# A nanobody against dynein light chain Tctex-type 1

The target was dynein light chain Tctex-type 1 from Rhabditidae.

Target sequence: MALPEEEVQMIIKQVLDEVVGVNSEYTHKDSVQWNQKTVEGIAKKLVAAGKPYKYIVTSSFLQVSSGSGLNVSTISYWNKLTDTSYMYRWETKTMLAIVYVFAVAI

Starting nanobody, numbered sequentially rather than by an antibody scheme: QVQLQESGGGLVQPGGSLRLSCAASGLTISRYTLSWYRQAPGKERELVATTLRSTGETQYADSVKGRFTISRDNAKNTVSLQMNSLKPEDTAVYYCNLFSLSDETEGDYWGQGTQVTVSS

The predicted pose of the binder on its target:
Amino acid sequence: MALPEEEVQMIIKQVLDEVVGVNSEYTHKDSVQWNQKTVEGIAKKLVAAGKPYKYIVTSSFLQVSSGSGLNVSTISYWNKLTDTSYMYRWETKTMLAIVYVFAVAI
Amino acid sequence: QVQLQESGGGLVQPGGSLRLSCAASGLTISRYTLSWYRQAPGKERELVATTLRSTGETQYADSVKGRFTISRDNAKNTVSLQMNSLKPEDTAVYYCNLFSLSDETEGDYWGQGTQVTVSS
């Protein structure tokens, strides 16, 4: 069985806090490194749970400005009884990060 | 050599309290996000409580929110879990976890665990 949503959201927040921190300001250069460390850190924590799942982890950082909008759509064709996805919205004064985790049973 | 030593487990009646402690040596806990996990017999390990390194913000699983309190003592190099209003469902082995992604302190360290038994 996949991890509970609350646990996955706690893990995502831990990793974002470790990699970025709430007081950091957006630069594109930093965001490249933040994104890579974020998806790697999340995957590492998820895999450590030792469950028979494959994980796809995505992270997108957006510099927040007046008039910005973001719409994200996903679709999965899979086993609804065993497979699930998680979404976490992380927001600061200057940045938005959208994280998706897809957990697919092996 | 890094070592994490949990203590404070034991047998307690429902409604009782216990305080778990995790003493660290070979590393400085102020550089880590600190968590408690638990694993009940026949169940998968679950995250119970976290205190974040950068902000000190605490997170709790819904099943323990309002009953458990995580705290750190950087001077003693320990993390604690105060467990109040204990229920039989809280019976598990409790593990402390130290986690960092910093280049200087990167690691994911685990203790050996301490047994908590809540018996009616």

Every structure and outcome described here was computed, and none was measured in an experiment.

## CDR2 and CDR3 along the target's Lys13 to Glu18 stretch

Trial 1, T55F/E57L, was expected to weaken the complex greatly relative to the starting design, the first baseline. In the binder's CDR2, Thr55 had grazed target Asp17 and Val22, and Glu57 had formed a salt bridge with target Lys13. The variant could not be placed reliably on the target. Losing the charge pair or putting an aromatic ring beside Asp17 might each have been responsible.

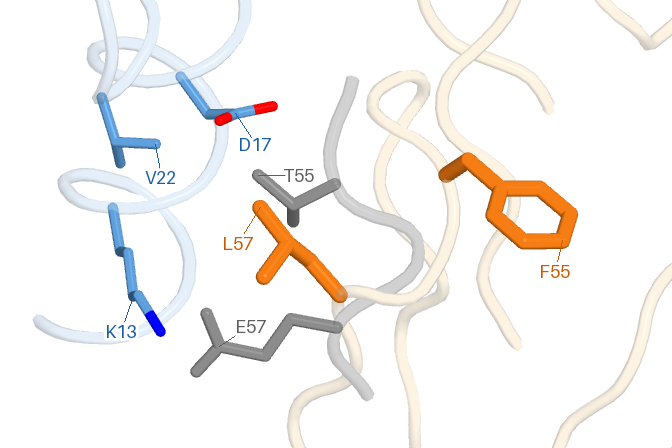
T55F/E57L near target Lys13, Asp17 and Val22, with old side chains in gray, new ones in orange and target residues in blue. Throughout, dashed lines are the polar contacts of just the one model drawn; only those that persist from model to model count as bonds in the text.

In trial 2, predicted binding by the I29V/F99L variant surpassed that of the baseline. Binder position 29, in CDR1, made no steady target contact before or after. In CDR3, Phe99 had rested against target Val15 and Lys45, whereas Leu99 lay against Glu18. Binder Thr33 gained packing and a backbone hydrogen bond with that glutamate, and binder Ser35 gained a hydrogen bond to target Gln14, although binder Leu101 lost touch with target Gly41. The smaller leucine may have let CDR1 settle onto the helix, but neither mutation was tested alone. Both were carried forward.

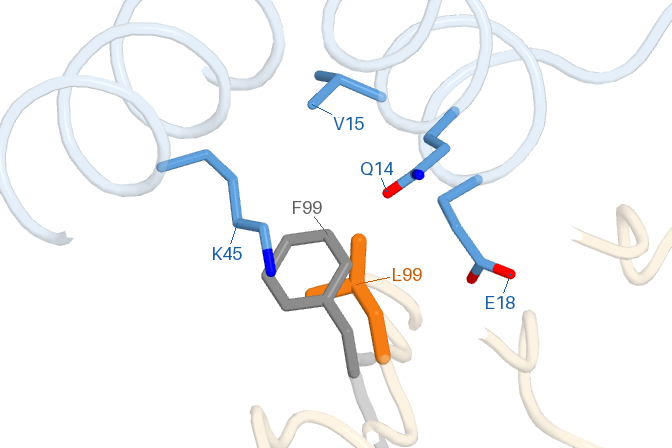
F99L with target Gln14, Val15, Glu18 and Lys45.

The modelled outcome of R53D, trial 3, was a strongly destabilized complex. Arg53 in CDR2 had lain against target Glu18 in a salt bridge and made a backbone hydrogen bond to target Asp17. No dependable arrangement emerged with aspartate. Reversing the charge beside these acidic residues probably turned attraction into repulsion.

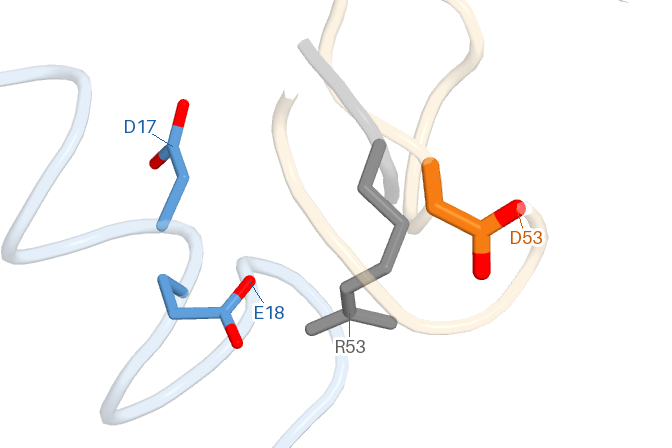
R53D with target Asp17 and Glu18.

Computationally, the binder carrying L34V/L99F in trial 4 bound less favorably than the baseline. Position 34, in CDR1, had no steady target contact in either form. The restored Phe99 returned to target Val15 and Lys45, and binder Leu101 regained target Gly41. Meanwhile, binder Thr33 lost its packing and backbone hydrogen bond with target Glu18, and binder Arg53 lost its backbone bond to target Asp17. This partial reversal of trial 2 suggested that phenylalanine compromised the fit around Glu18, though L34V may have contributed.

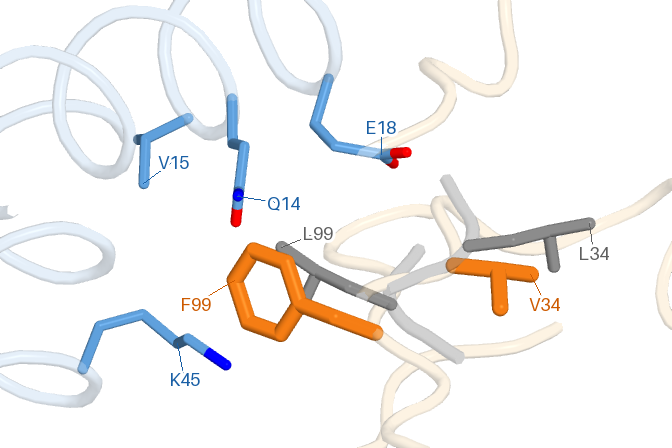
L34V/L99F with target Gln14, Val15, Glu18 and Lys45.

## Where the target helix meets the Gly21 loop

S54R, in trial 5, was predicted to make the nanobody a tighter binder than the baseline. Ser54 in CDR2 had hydrogen-bonded only to target Asp17. Arg54 kept the backbone bond, hydrogen-bonded to the main chain of target Asp17 and Glu18, and lay against Asp17 and Gly21, although binder Arg53 lost its backbone bond to Asp17. Carbonyl groups near a helix's C-terminal end often lack partners, which may explain why a long, positive hydrogen-bond donor suited this site. S54R joined the baseline.

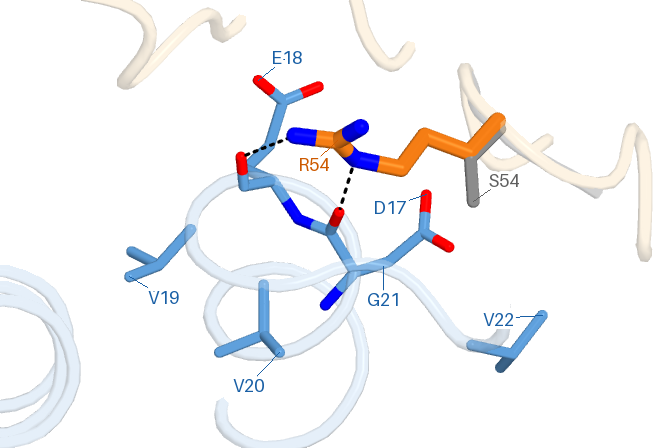
S54R with target Asp17 through Val22.

Trial 6, R54N/D108E, was expected to weaken the complex considerably. Asn54 still reached target Asp17 and Gly21, but not the Glu18 backbone. In CDR3, Glu108 preserved the salt bridge to target Lys45. Binder Leu99 gained contact with Lys45, and binder Glu106 paired with target Lys44. However, binder Asn97 lost its hydrogen bond to Lys45, and binder Thr33 lost its packing and backbone bond with Glu18. The new contacts apparently did not repay the losses, and the cost could not be assigned to either mutation.

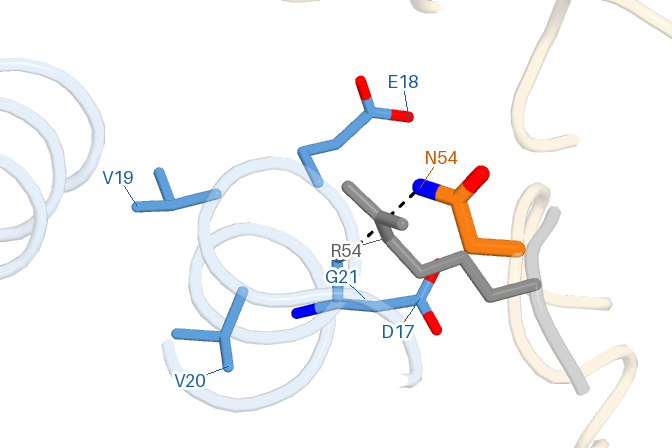
R54N with target Asp17 through Gly21.

## The partners of target Lys45 and Glu18

In trial 7, computed binding by the N97D/L99R variant trailed far behind the baseline. Within CDR3, Asn97 had hydrogen-bonded to target Lys45, while Leu99 by then only brushed target Gln14 and Glu18. Aspartate near a lysine and arginine near a glutamate might have seemed complementary, yet the variant had no reliable placement. Charges are costly to remove from water, and these may have lacked the geometry to compensate.

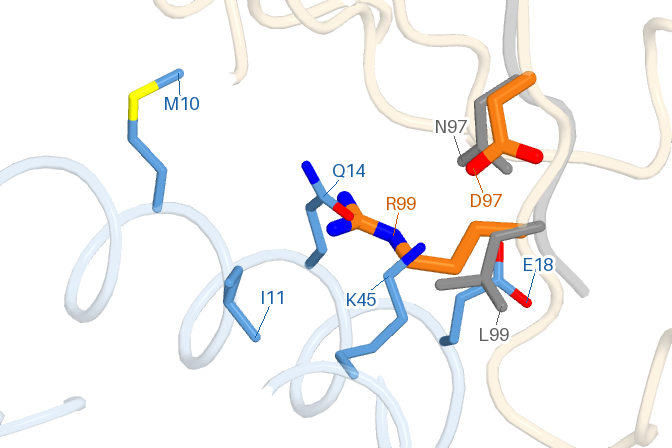
N97D/L99R overlaid on the earlier design's pose, with target Met10, Ile11, Gln14, Glu18 and Lys45.

For R53K/D108H, trial 8, the predicted outcome was a much less stable complex. The baseline had salt bridges from binder Arg53 to target Glu18 and from binder Asp108 to target Lys45, but the variant's contacts were too uncertain to read. Lysine kept the positive charge without arginine's broad hydrogen-bonding group, while histidine removed a negative charge. Either could have mattered.

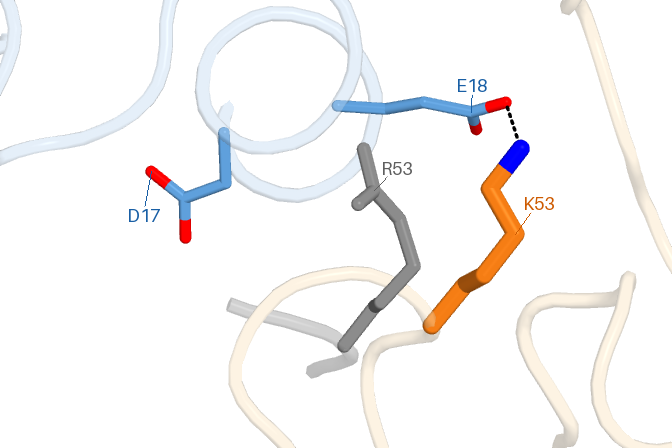
R53K with target Asp17 and Glu18.

## The binder's leucines against the target helix

Computationally, the N97M/L101R binder of trial 9 bound far less favorably than the baseline. Leu101 in CDR3 had nestled against target Val15, Glu18 and Val19, with a backbone hydrogen bond to Glu18. Arginine brought a charge to this largely nonpolar patch, and methionine removed the amide that had bonded to target Lys45. No trustworthy complex emerged, and this trial could not separate the two effects.

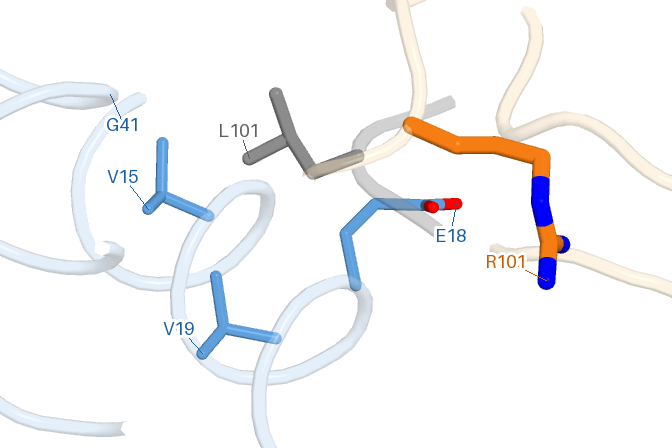
L101R overlaid on the earlier design's pose, with target Val15, Glu18, Val19 and Gly41.

L101N, in trial 10, was predicted to make a much looser binder. Asn101 retained the backbone hydrogen bond to target Glu18 and the contact with Val19, but no longer packed against Val15 or Glu18. A new hydrogen bond from binder Ser100 to Glu18 did not make up for it. Because asparagine is fairly close to leucine in size, the result pointed to the value of nonpolar packing here.

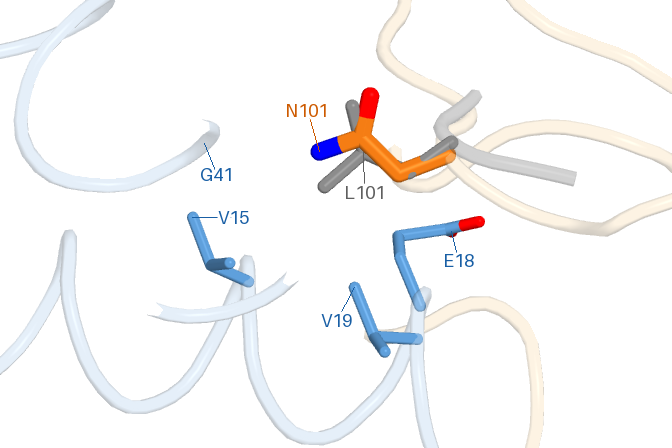
L101N with target Val15, Glu18, Val19 and Gly41.

Trial 11, L52H, was expected to weaken the complex severely. Leu52 in CDR2 had lain across target Lys13, Gln14 and Asp17, and the histidine variant could not be positioned with confidence. Even polar residues offer nonpolar surface along their carbon stems, and leucine probably fitted that surface better than a flat, polar ring could.

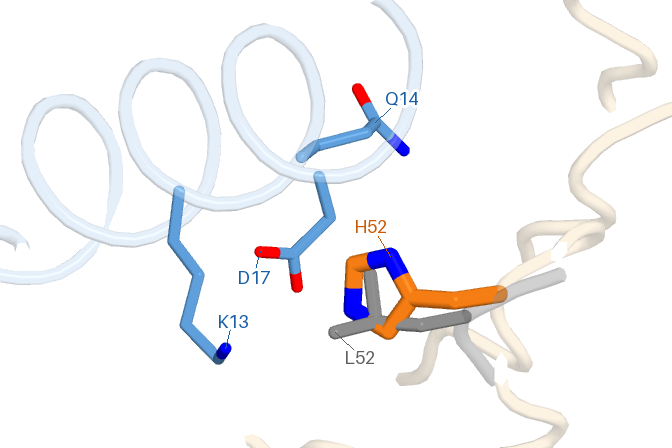
L52H with target Lys13, Gln14 and Asp17.

In trial 12, modelled binding by the L101R variant fell far short of the baseline. Leucine's contacts with target Val15, Glu18 and Val19 gave way to an uncertain placement, consistent with a long, charged side chain being unwelcome beside the valines. L101R alone thus sufficed for the kind of loss seen in trial 9, leaving the effect of N97M unknown.

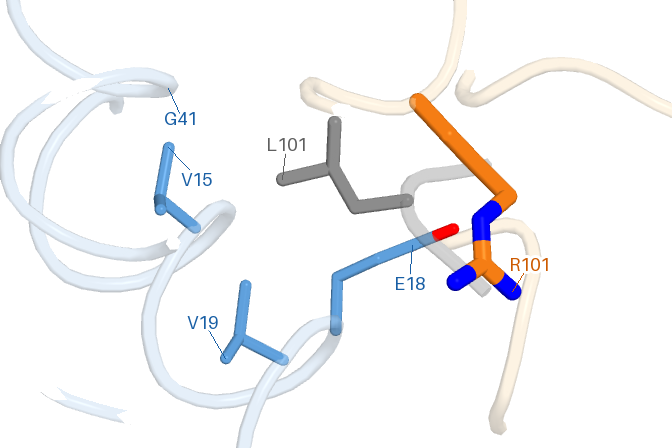
L101R with target Val15, Glu18, Val19 and Gly41.

The computed outcome of T33Y/L101N, trial 13, was a large destabilization. Thr33 in CDR1 had touched target Gln14 and Glu18 and hydrogen-bonded to the latter, and tyrosine may have been too bulky for that space. The variant yielded no dependable arrangement. Since L101N had already been very costly alone, the trial said little about T33Y itself.

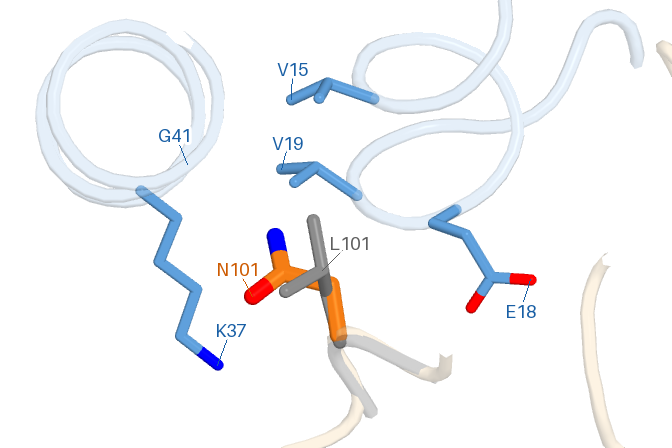
L101N overlaid on the earlier design's pose, with target Val15, Glu18, Val19, Lys37 and Gly41.

In the computations for trial 14, the binder carrying Q59L/L101F bound much less favorably than the baseline. Leu59 in CDR2 touched target Met10 and Lys13, as glutamine had. Phe101 kept leucine's contacts with target Val15, Glu18 and Val19, including the backbone hydrogen bond, and added Gly41. The contacts did not explain the loss.

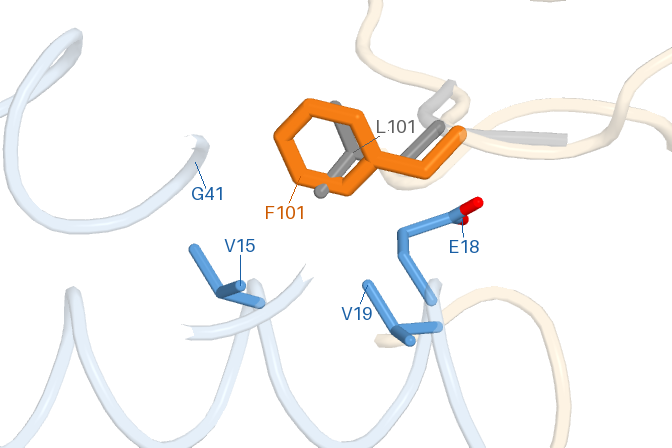
L101F with target Val15, Glu18, Val19 and Gly41.

## CDR3 beside target Lys37

D103W, in trial 15, was predicted to loosen binding greatly. Binder Asp103 had formed a salt bridge with target Lys37, and with tryptophan the binder's position became uncertain. The large neutral ring could not replace the charge pair, and its bulk may have added to the cost.

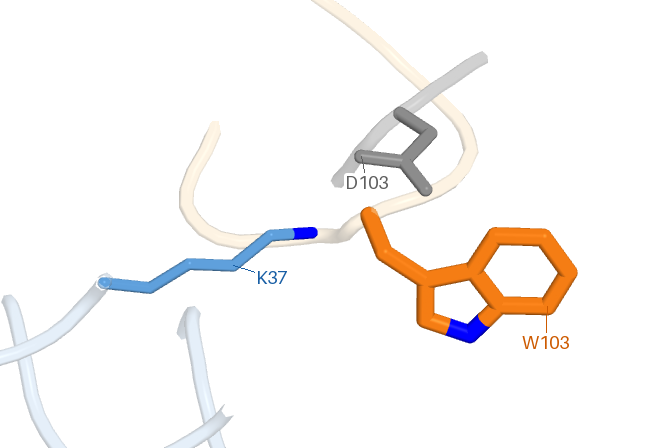
D103W overlaid on the earlier design's pose, with target Lys37.

Trial 16, L101V/D103G, was expected to leave the complex far weaker. The shorter Val101 still touched target Glu18 and Val19, but lost Val15 and the backbone hydrogen bond to Glu18. Gly103 made no lasting contact, so the bridge to target Lys37 was gone. Both losses echoed earlier trials, although their shares could not be separated.

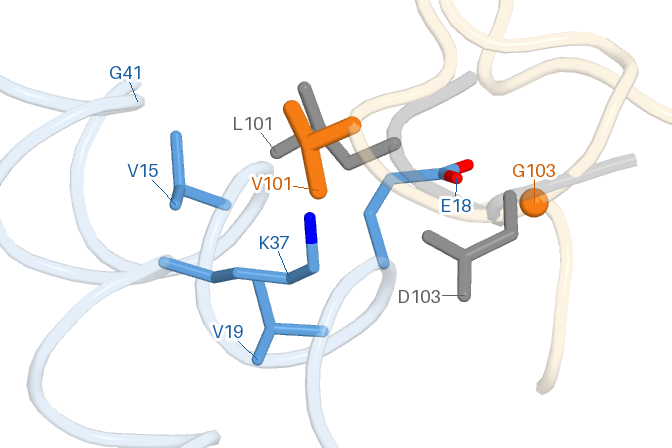
L101V/D103G with target Val15, Glu18, Val19, Lys37 and Gly41.

## CDR2 around target Asp17

In trial 17, predicted binding by the V29I/R54S variant trailed that of the baseline. Both mutations restored starting residues. Binder position 29 again had no steady target contact, while Ser54 hydrogen-bonded to target Asp17 without arginine's reach to Glu18 and Gly21. This agreed with trial 5, which had isolated the benefit of arginine.

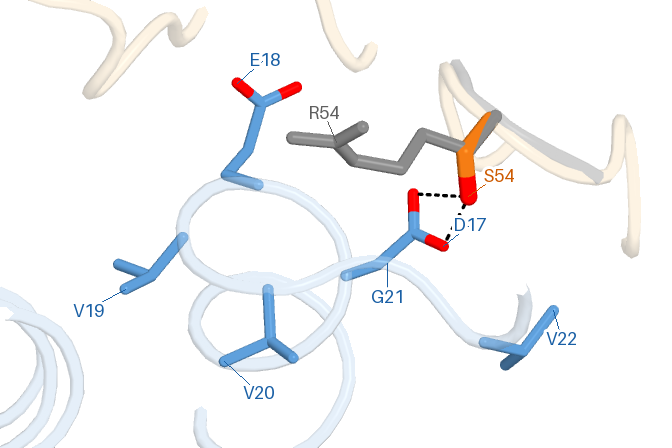
R54S with target Asp17 through Val22.

The modelled outcome of T55S, trial 18, was a more stable complex. Where binder Thr55 had only skimmed target Asp17 and Val22, Ser55 made side-chain and backbone hydrogen bonds with Asp17. Binder Arg53 regained its backbone bond to Asp17. Binder Arg54 gained packing against target Glu18 and exchanged a hydrogen bond to the main chain of Asp17 for one to that of Val20. Removing threonine's methyl group may have let the hydroxyl and the surrounding loop sit more closely. The mutation was kept.

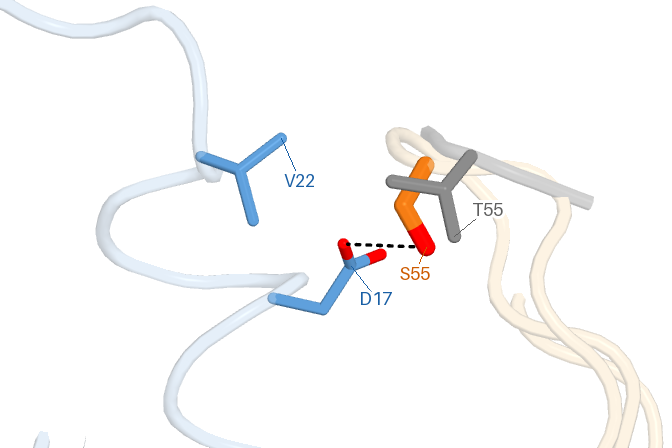
T55S with target Asp17 and Val22.

## The whole interface

The best design overall carried I29V/S54R/T55S/F99L. It was predicted to bind far better than the starting nanobody, and its interface was modelled with confidence.

Final sequence: QVQLQESGGGLVQPGGSLRLSCAASGLTVSRYTLSWYRQAPGKERELVATTLRRSGETQYADSVKGRFTISRDNAKNTVSLQMNSLKPEDTAVYYCNLLSLSDETEGDYWGQGTQVTVSS

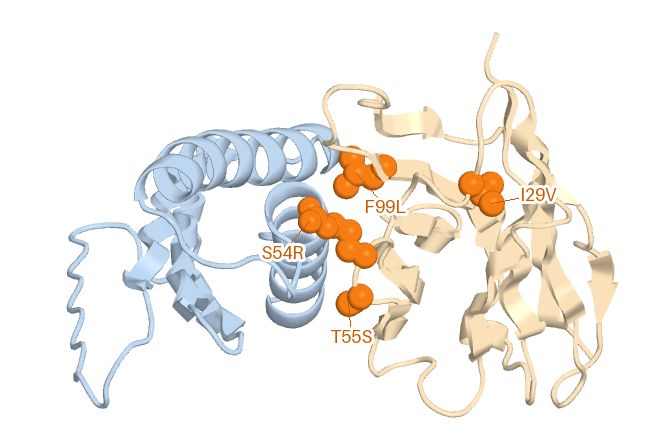
The final complex, with the target in pale blue, the binder in pale orange and the side chains that differ from the start as orange spheres.

The predictions favored a binder that gathered closely around target Asp17, Glu18 and the end of their helix. In CDR2, this meant arginine at 53 for the salt bridge, arginine at 54 to reach the target's main chain, and a small serine at 55 to hydrogen-bond with Asp17. Binder Thr33, Ser35 and Thr50 added hydrogen bonds to target Glu18 or Gln14. Designs with leucine at binder position 99 fared better than those with phenylalanine, although that exchange was never tested alone.

Beside this polar network, the predictions favored leucine at binder position 52, across target Lys13, Gln14 and Asp17, and at position 101, against target Val15, Glu18 and Val19. The best design also kept acidic partners for the target's lysines: binder Glu57 for Lys13, Asp103 for Lys37, Asp108 for Lys45 and Glu44 for Lys51. Of these, only Asp103 was mutated alone. Binder Asn97, bonded to Lys45, was changed only in pairs, and the framework contacts of Leu47 and Asp62 went untested.

The clearest things to avoid, by these predictions, were a negative charge at binder position 53, histidine at 52, a polar or charged side chain at 101, and tryptophan in place of Asp103. Added contacts elsewhere were no guarantee of improvement, whereas every predicted gain came with closer engagement of target Asp17 or Glu18.